How do you cover a greasy patch of protein when its rim is lined with acids, serines and exposed backbone? That is the problem posed by this site on a co-chaperone DjlA N-terminal domain-containing protein, here paired with an 80-residue minibinder. Every structure is a prediction, and every statement about binding is inferred from those predictions rather than measured.

The target: MSDTPSLTAQDALVALMIAVSASDENIRTSELVKISNMVNHLPVFAEYGDNLSGISSTVFDLLEQEDGLDALFGLIREALPERLYETAYALACDVAAADGNVTEGEGRMLEEIRYELKVDRLHAAAIERGARARHLTL

The starting binder: SREARIMRSVLDILLYGDLNAVDSDFALNVAAAILEKTRAKNGGDAPISREFQKLFDKAAVKGARLRAEAEREEARRSGQ

Predicted structure:
């Protein structure tokens, strides 16, 4: 039996965060810990059911495909209400900034997310700057 | 492959990282998804599938110990 994949809004947020972390083909400890902490503590994930296996499988399948990012963003836009697009961008920025450095690959992914989710450039700059500021160390 | 490199990084984090129980459980779910895909793509008896299954089983044992310790610490705080 075969079903077309679909995402809940919370699944879409998790999928996006995993995609950022997996974008350079190496998941770092800080990124994984950040995603885990956000899923377990942020109000947007209240009562989130555990669908990590299904979400991870979907993301990794799409990342293997040539046009997979376009398909991923299509799924995210279908699942996520527009009022949460800036939330999605903010979570992506926090993942990318988790170890204090944003790689060039992550930077390109963040710009793609900003574009695909229609995040205002000024808001995106403020959100990205805030994420970087929260992850500086002494 | 991309999936294999990602799996090795997640397994390294699980086996040699310093995760708490909650973060370990999260990482195990990600690793389980990749293990399932690896087995489906290559067959469960393929060398890569057996390698990943063995490492995953080790990681799951470590995760269970982390969960048990977290539960004991919670019981100590609650029982006092």
């Amino acid at each position: 039996m075969s079903d077309t994949p679909s995402l809940t809004a919370q699944d879409a947020l998790v999928a996006l965060m995993i995609a950022v972390s997996a974008s350079d083909e190496n998941i770092r400890t800080s990124e994984l810990v950040k995603i885990s902490n956000m899923v377990n503590h942020l109000p947007v994930f209240a009562e989130y059911g555990d669908n990590l296996s299904g979400i991870s499988s979907t993301v990794f399948d799409l990342l293997e495909q040539e046009d997979g990012l376009d398909a991923l963003f299509g799924l995210i836009r279908e699942a996520l209400p527009e009022r949460l697009y800036e939330t999605a961008y903010a979570l992506a920025c926090d993942v990318a900034a988790a170890d204090g450095n944003v790689t060039e690959g992550e930077g390109r992914m963040l710009e793609e997310i900003r574009y695909e989710l229609k995040v205002d450039r000024l808001h995106a700059a403020a959100i990205e700057r805030g994420a970087r500021a929260r992850h500086l160390t002494l | 492959s991309r999936e294999a490199r990602i799996m090795r990084s997640v397994l390294d984090i699980l086996l040699y990282g310093d995760l708490n129980a909650v973060d370990s459980d999260f990482a195990l779910n990600v690793a389980a998804a990749i293990l399932e895909k690896t087995r489906a793509k290559n067959g469960g008896d393929a060398p890569i599938s057996r390698e990943f299954q063995k490492l995953f089983d080790k990681a799951a044992v470590k995760g269970a110990r982390l969960r048990a310790e977290a539960e004991r610490e919670e019981a100590r705080r609650s029982g006092q």

The binder's first helix runs along the target's loop from D24 to R28, while its second crosses the target's L32, L52 and F60. Each step makes one or more mutations in the best design so far.

The first step, A33H, is strongly disfavored by the calculation. The original alanine, on the second helix, rests against the target's S53. With histidine there, the binder cannot be placed reliably. A rigid ring may be hard to accommodate so close to the target's helix.

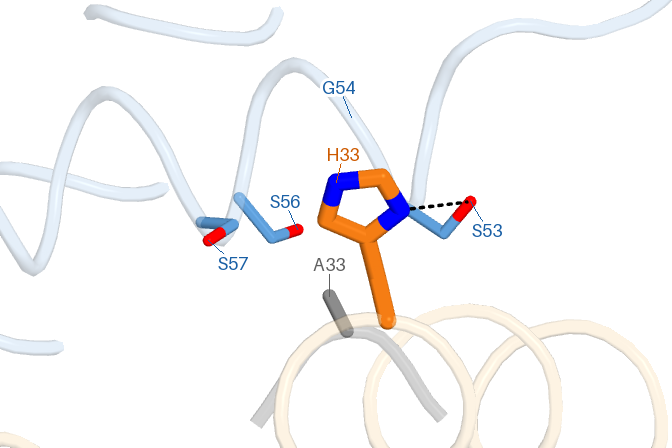
A33H beside target S53, S56 and S57, with the old side chain gray, the new one orange and target residues blue. Only one of the repeated predictions is pictured each time, with dashes for its possible hydrogen bonds; the text goes by what most predictions agree on, which may be fewer bonds.

R2V leaves predicted affinity about the same and is not kept. Arginine forms a salt bridge with the target's E25 and a hydrogen bond to its A22 backbone. Valine simply leans on target E25 and E64, which suggests that those polar links add little here.

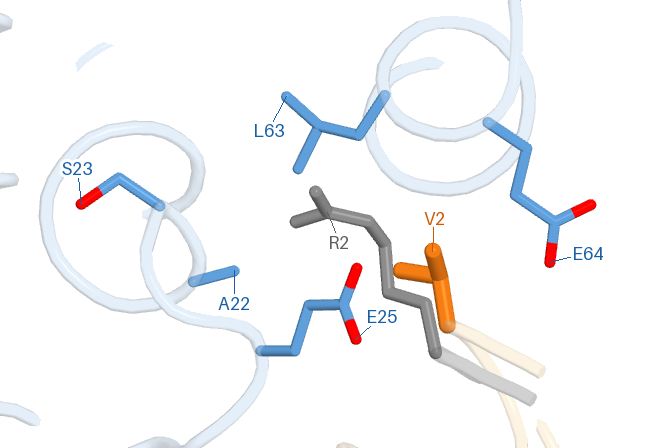
R2V with target A22, E25, L63 and E64.

With E3L, predicted affinity is much higher. The glutamate sat near two target acids, D61 and E64. Leucine retains the contact with E64 and reaches the target's F60, so it probably both relieves charge repulsion and buries hydrophobic surface. E3L is carried forward.

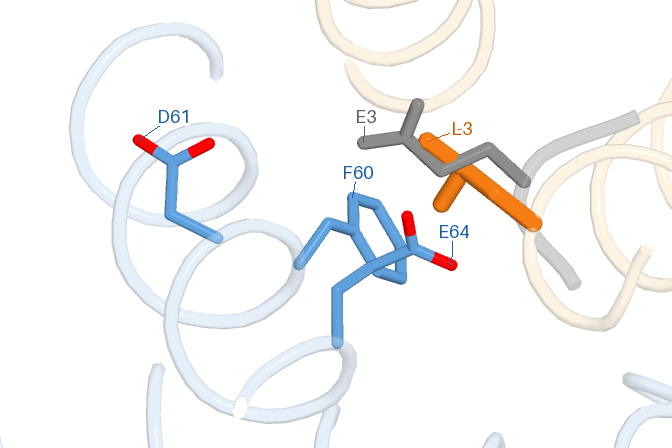
E3L with target F60, D61 and E64.

V30H underperforms badly in silico. Valine, in the middle of the second helix, lies against the target's F60. Histidine instead touches target I18 and hydrogen-bonds to S56, while the binder's V10 and I13 lose their hold on target I27. A larger, polar group seems to unsettle the hydrophobic center.

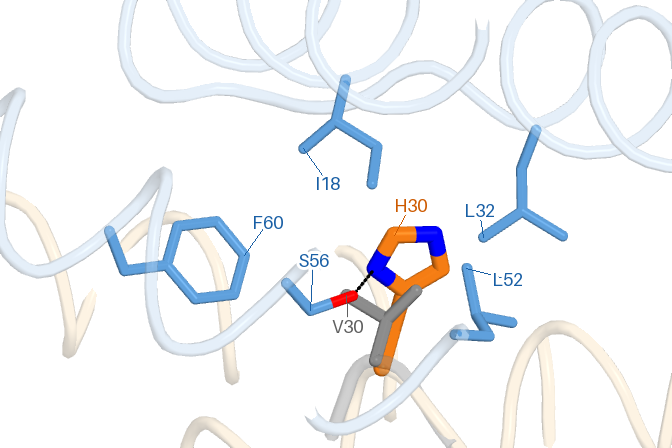
V30H with target I18, S56 and F60.

Next comes I6M, and predicted affinity is much lower. Methionine keeps isoleucine's contacts with target E25, I27 and F60 and adds A22. However, the binder's L3 comes off F60, and its R2 loses the salt bridge to E25. The longer chain may fit at its neighbors' expense.

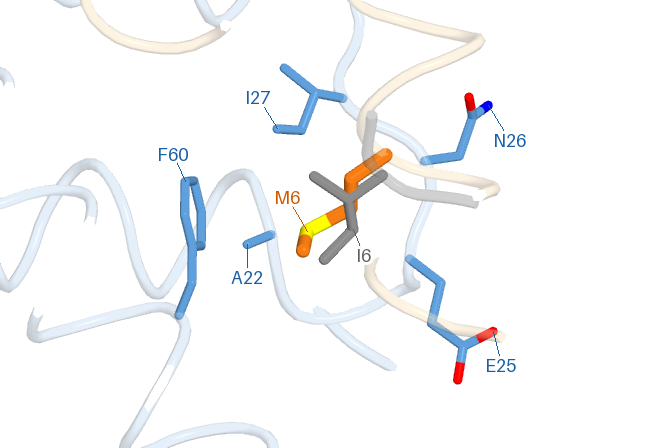
I6M with target A22, E25, I27 and F60.

The combination of R5F, L19V and D23G is heavily disfavored. Phenylalanine gives up a salt bridge to target E25, and glycine gives up a hydrogen bond to target S36 and contact with V33. Binder position 19 only grazes the target either way. Glycine may also loosen the helix, but no single mutation can be blamed.

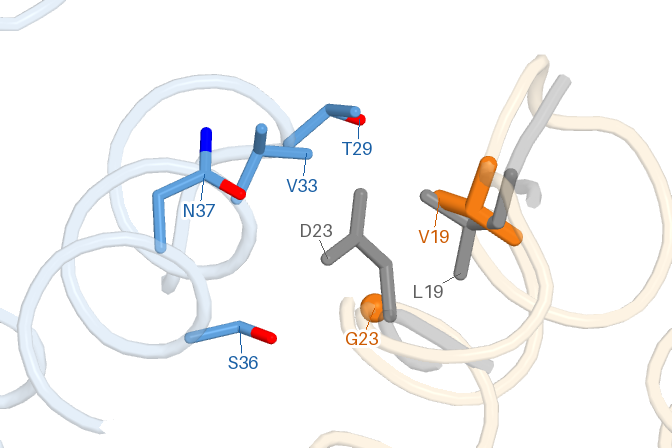
D23G and L19V with target T29, V33 and S36.

Together, L3E, F26Y and A33I underperform by a wide margin. No dependable bound arrangement emerges. Binder position 3 regains its acid, position 33 gains a branched side chain, and a hydroxyl is added to a ring that sat among target L32, I35 and L52. Any of these could contribute.

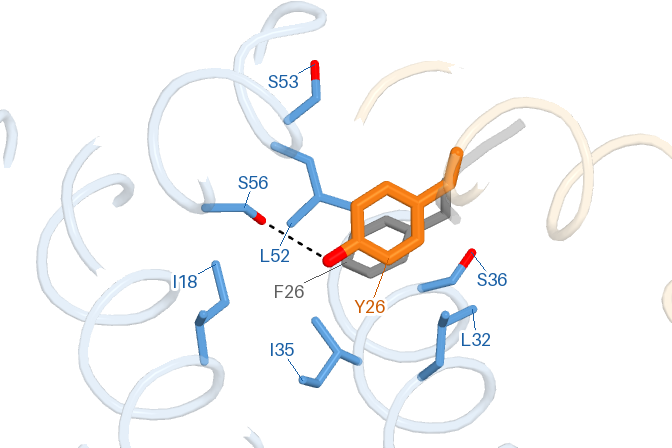
F26Y with target L32, I35, S36 and L52.

K37V outperforms the best design so far in silico. Lysine offered a hydrogen bond to target S57 and a salt bridge to D61. Valine still touches both and adds the target's F60, so covering that ring appears to be worth more than the polar bonds. K37V joins E3L.

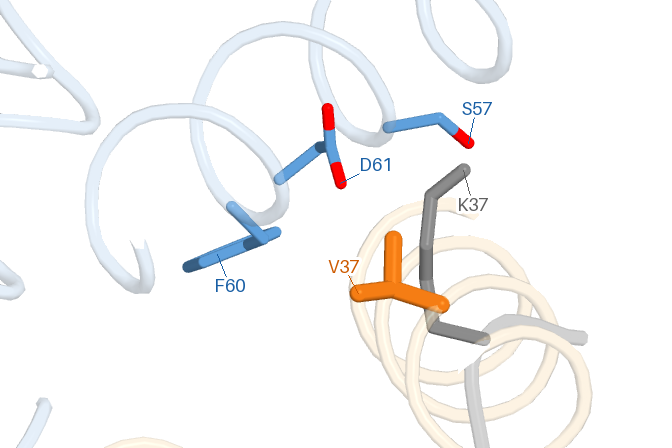
K37V with target S57, F60 and D61.

I6Q makes no real difference to predicted affinity. Isoleucine's nonpolar contact with target F60 goes, while glutamine hydrogen-bonds to the backbone of target A22 and D24, and the two main chains bond at target E25. The gains and losses plausibly cancel, and isoleucine stays.

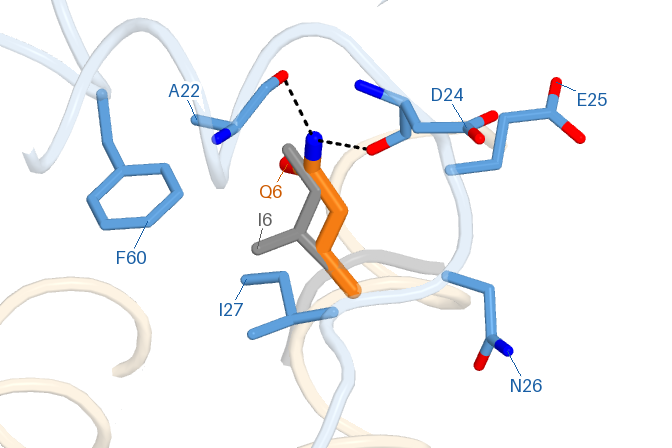
I6Q with target A22, D24, E25 and F60.

The calculation is also indifferent to R5S, which is set aside. Serine still touches the target's E25 but cannot replace arginine's salt bridge. Ion pairs at the edge of an interface compete with water, which may explain the small stakes.

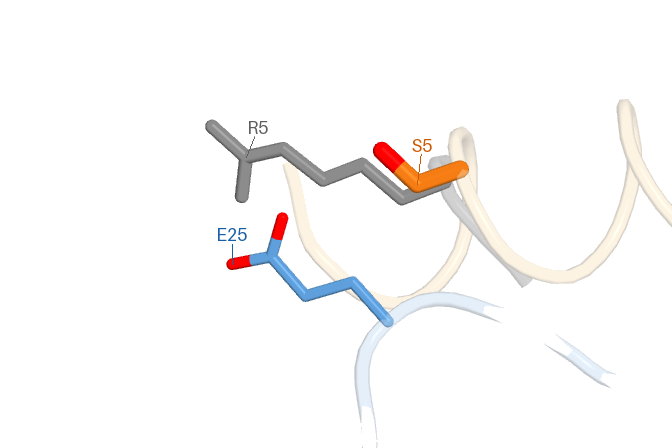
R5S with target E25.

A33Q comes out level in silico, so alanine remains. Alanine by now contacts target S56 and S57. Glutamine reaches I55 and F60 and bonds to the S57 backbone, as the binder's E36 loses its own bond to S57. Size alone seems not to explain histidine's result: flexibility may matter, though the surrounding design has also changed.

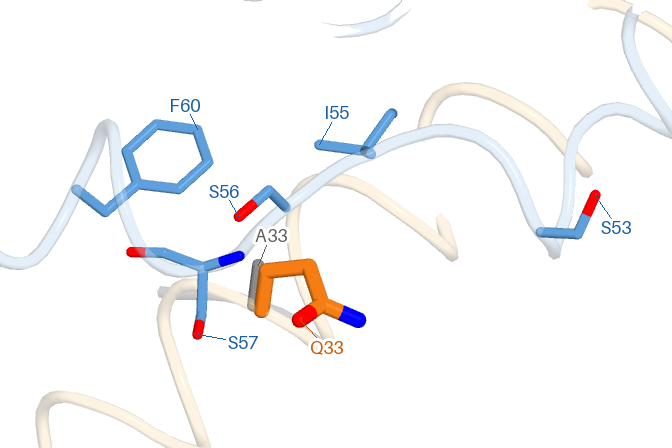
A33Q with target I55, S56, S57 and F60.

When R2H, L19A and F26Y arrive together, predicted affinity falls sharply. Histidine adds a hydrogen bond to target E25, alanine loses leucine's faint contacts, and tyrosine keeps target L32, I35 and L52 but drops S36. A hydroxyl could be costly in that nonpolar pocket, although F26Y is not tested alone.

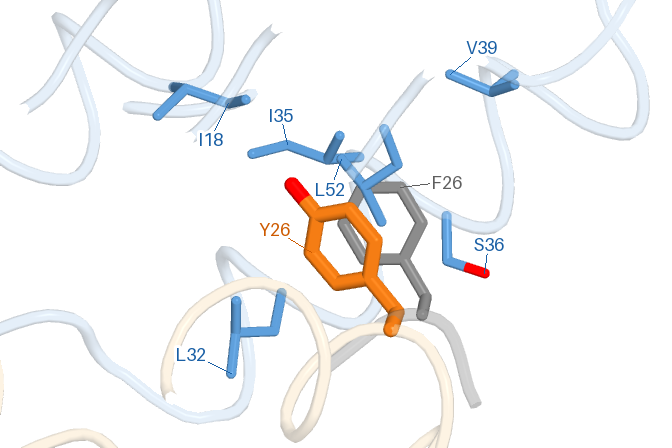
F26Y with target L32, I35, S36 and L52.

F26I is neither favored nor disfavored, and phenylalanine is retained. Isoleucine holds on to target S36 and L52 without reaching L32 or I35. Apparently a smaller hydrophobic group can stand in for the aromatic ring.

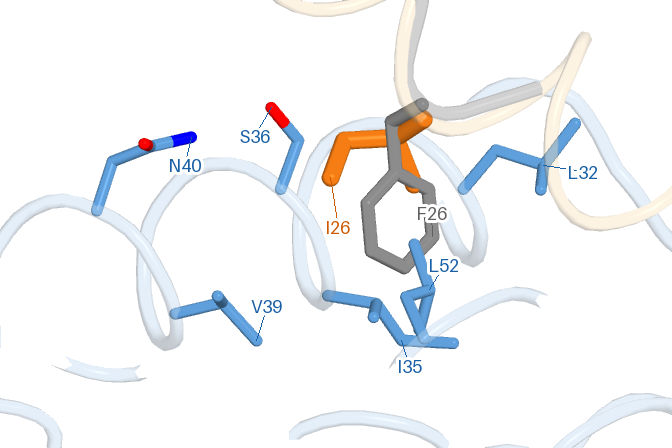
F26I with target L32, I35, S36 and L52.

The trio of I6L, N29L and A33G roughly ties with the best design so far in silico and is not adopted. Both leucines touch the same target residues as their predecessors, while glycine only brushes target S53, S56 and S57. Alanine's closer contact there seems dispensable in this combination.

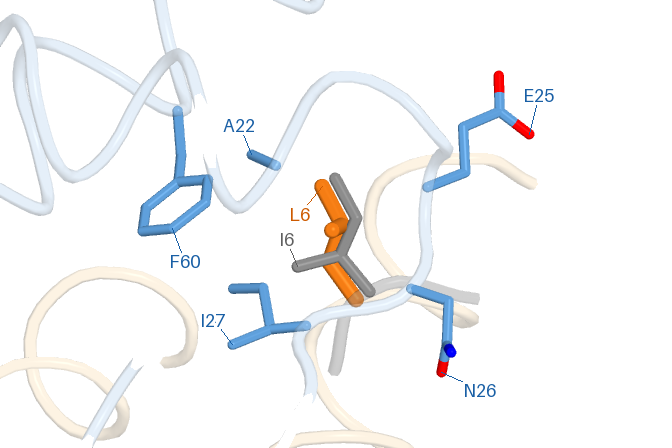
I6L with target A22, E25, I27 and F60.

Combining L19S, F26R and K41R gives far lower predicted affinity. The binder's R26 abandons target L32 and I35 for a hydrogen bond to N40 and a salt bridge to D50, and binder D23 loses its bond to target S36. The new serine makes no lasting contact, while binder R41 preserves the bridge to target D61. Vacating the hydrophobic pocket is a likely cause, but it is not isolated.

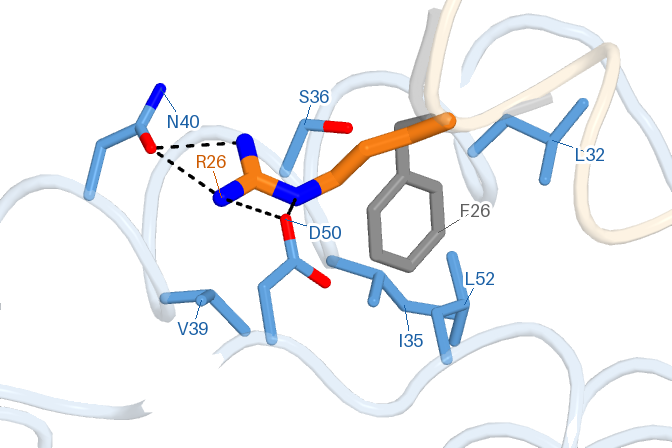
F26R with target L32, I35, N40 and D50.

R5S, I6Q and A33G, made together, are favored by the calculation. Glutamine again bonds to the target backbone at A22, D24 and E25, this time keeping contact with F60. Serine surrenders the E25 salt bridge, and glycine eases away from target S56 and S57. R5S and I6Q were each neutral alone, and A33G has no solo test, so the credit belongs to the set. Perhaps the smaller side chains let the helices settle around the glutamine. All three are carried forward.

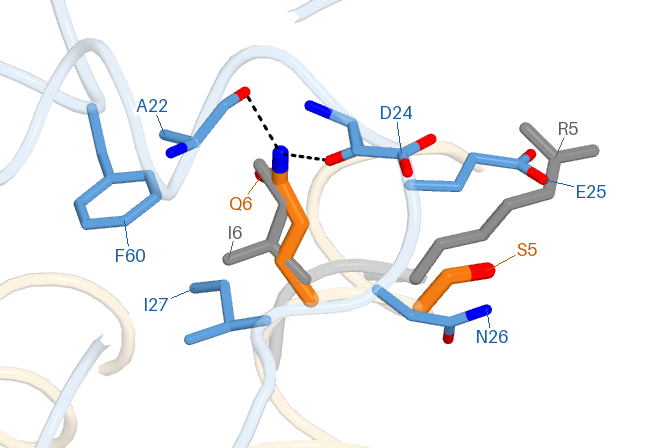
I6Q and R5S with target A22, D24, E25 and F60.

V22L underperforms severely in silico. Valine only skims the target's S36 and N40, yet with leucine the model finds no convincing placement for the binder. The contacts do not explain so large an effect.

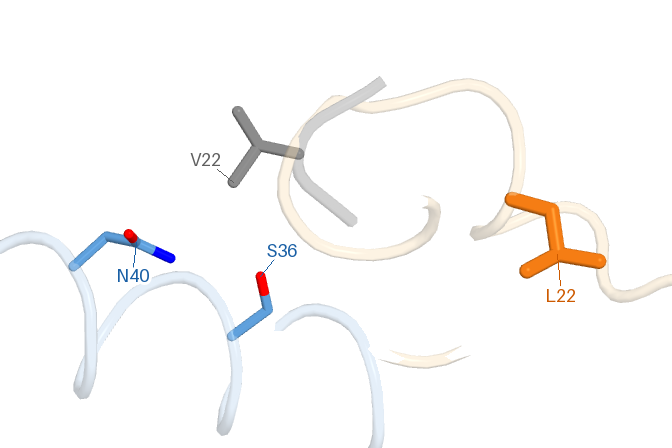
V22L, laid onto the earlier design's pose, with target S36 and N40.

After E36N, predicted affinity is essentially unchanged, and glutamate stays. Either side chain hydrogen-bonds to the target's S57, so the negative charge appears unnecessary.

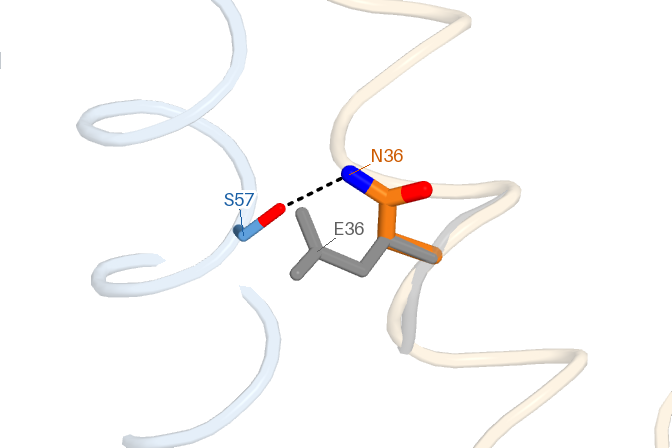
E36N with target S57.

K41R is a draw in the calculation and is not kept. Like lysine, arginine pairs with the target's D61 and touches E64. Its extra hydrogen bond to the D61 backbone brings no evident benefit.

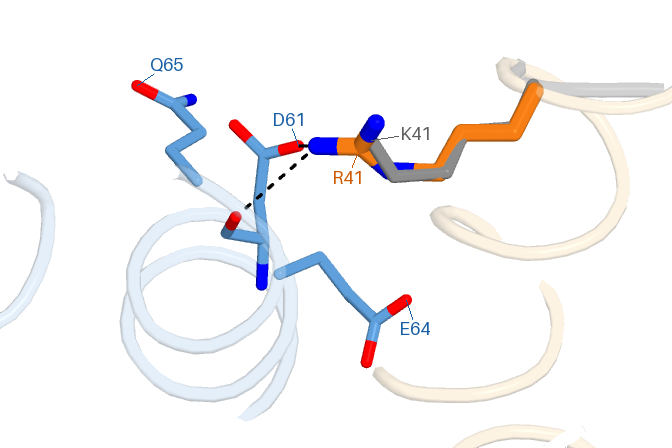
K41R with target D61, E64 and Q65.

The best design overall carries E3L, R5S, I6Q, A33G and K37V. Its interface is modelled with confidence, and its predicted affinity is much higher than that of the start.

Its sequence: SRLASQMRSVLDILLYGDLNAVDSDFALNVAAGILEVTRAKNGGDAPISREFQKLFDKAAVKGARLRAEAEREEARRSGQ

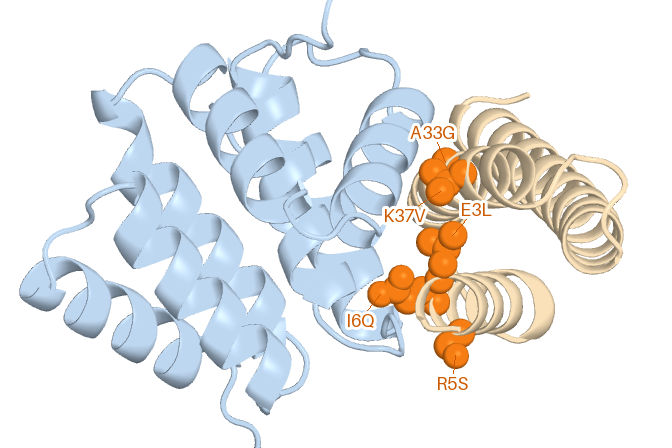
The whole final complex, with the target pale blue, the binder pale orange and the side chains that differ from the start as orange spheres.

What does this target want from a binder? The predictions favor a nonpolar collar around its F60, supplied by the binder's L3, V30, I34 and V37. They also favor a hydrophobic residue at binder position 26, either phenylalanine or isoleucine, against target L52. The binder's V10 and I13 extend that surface over target I27 and L32.

Around the rim, the favored design is polar. Its R2, Q6 and S9 bond to the target's backbone from A22 to I27, with glutamine showing an advantage only alongside the small S5 and G33. The binder's D23 and E36 bond to target serines, and either lysine or arginine at position 41 meets target D61.

The calculations argue against an acid at binder position 3, methionine at 6, leucine at 22 and histidine at 30 or 33. Tyrosine or arginine at 26 and glycine at 23 are also suspect, though they appear only in combinations. Throughout, the predictions seem to care more about a well-fitted hydrophobic center than about keeping every salt bridge at its edge.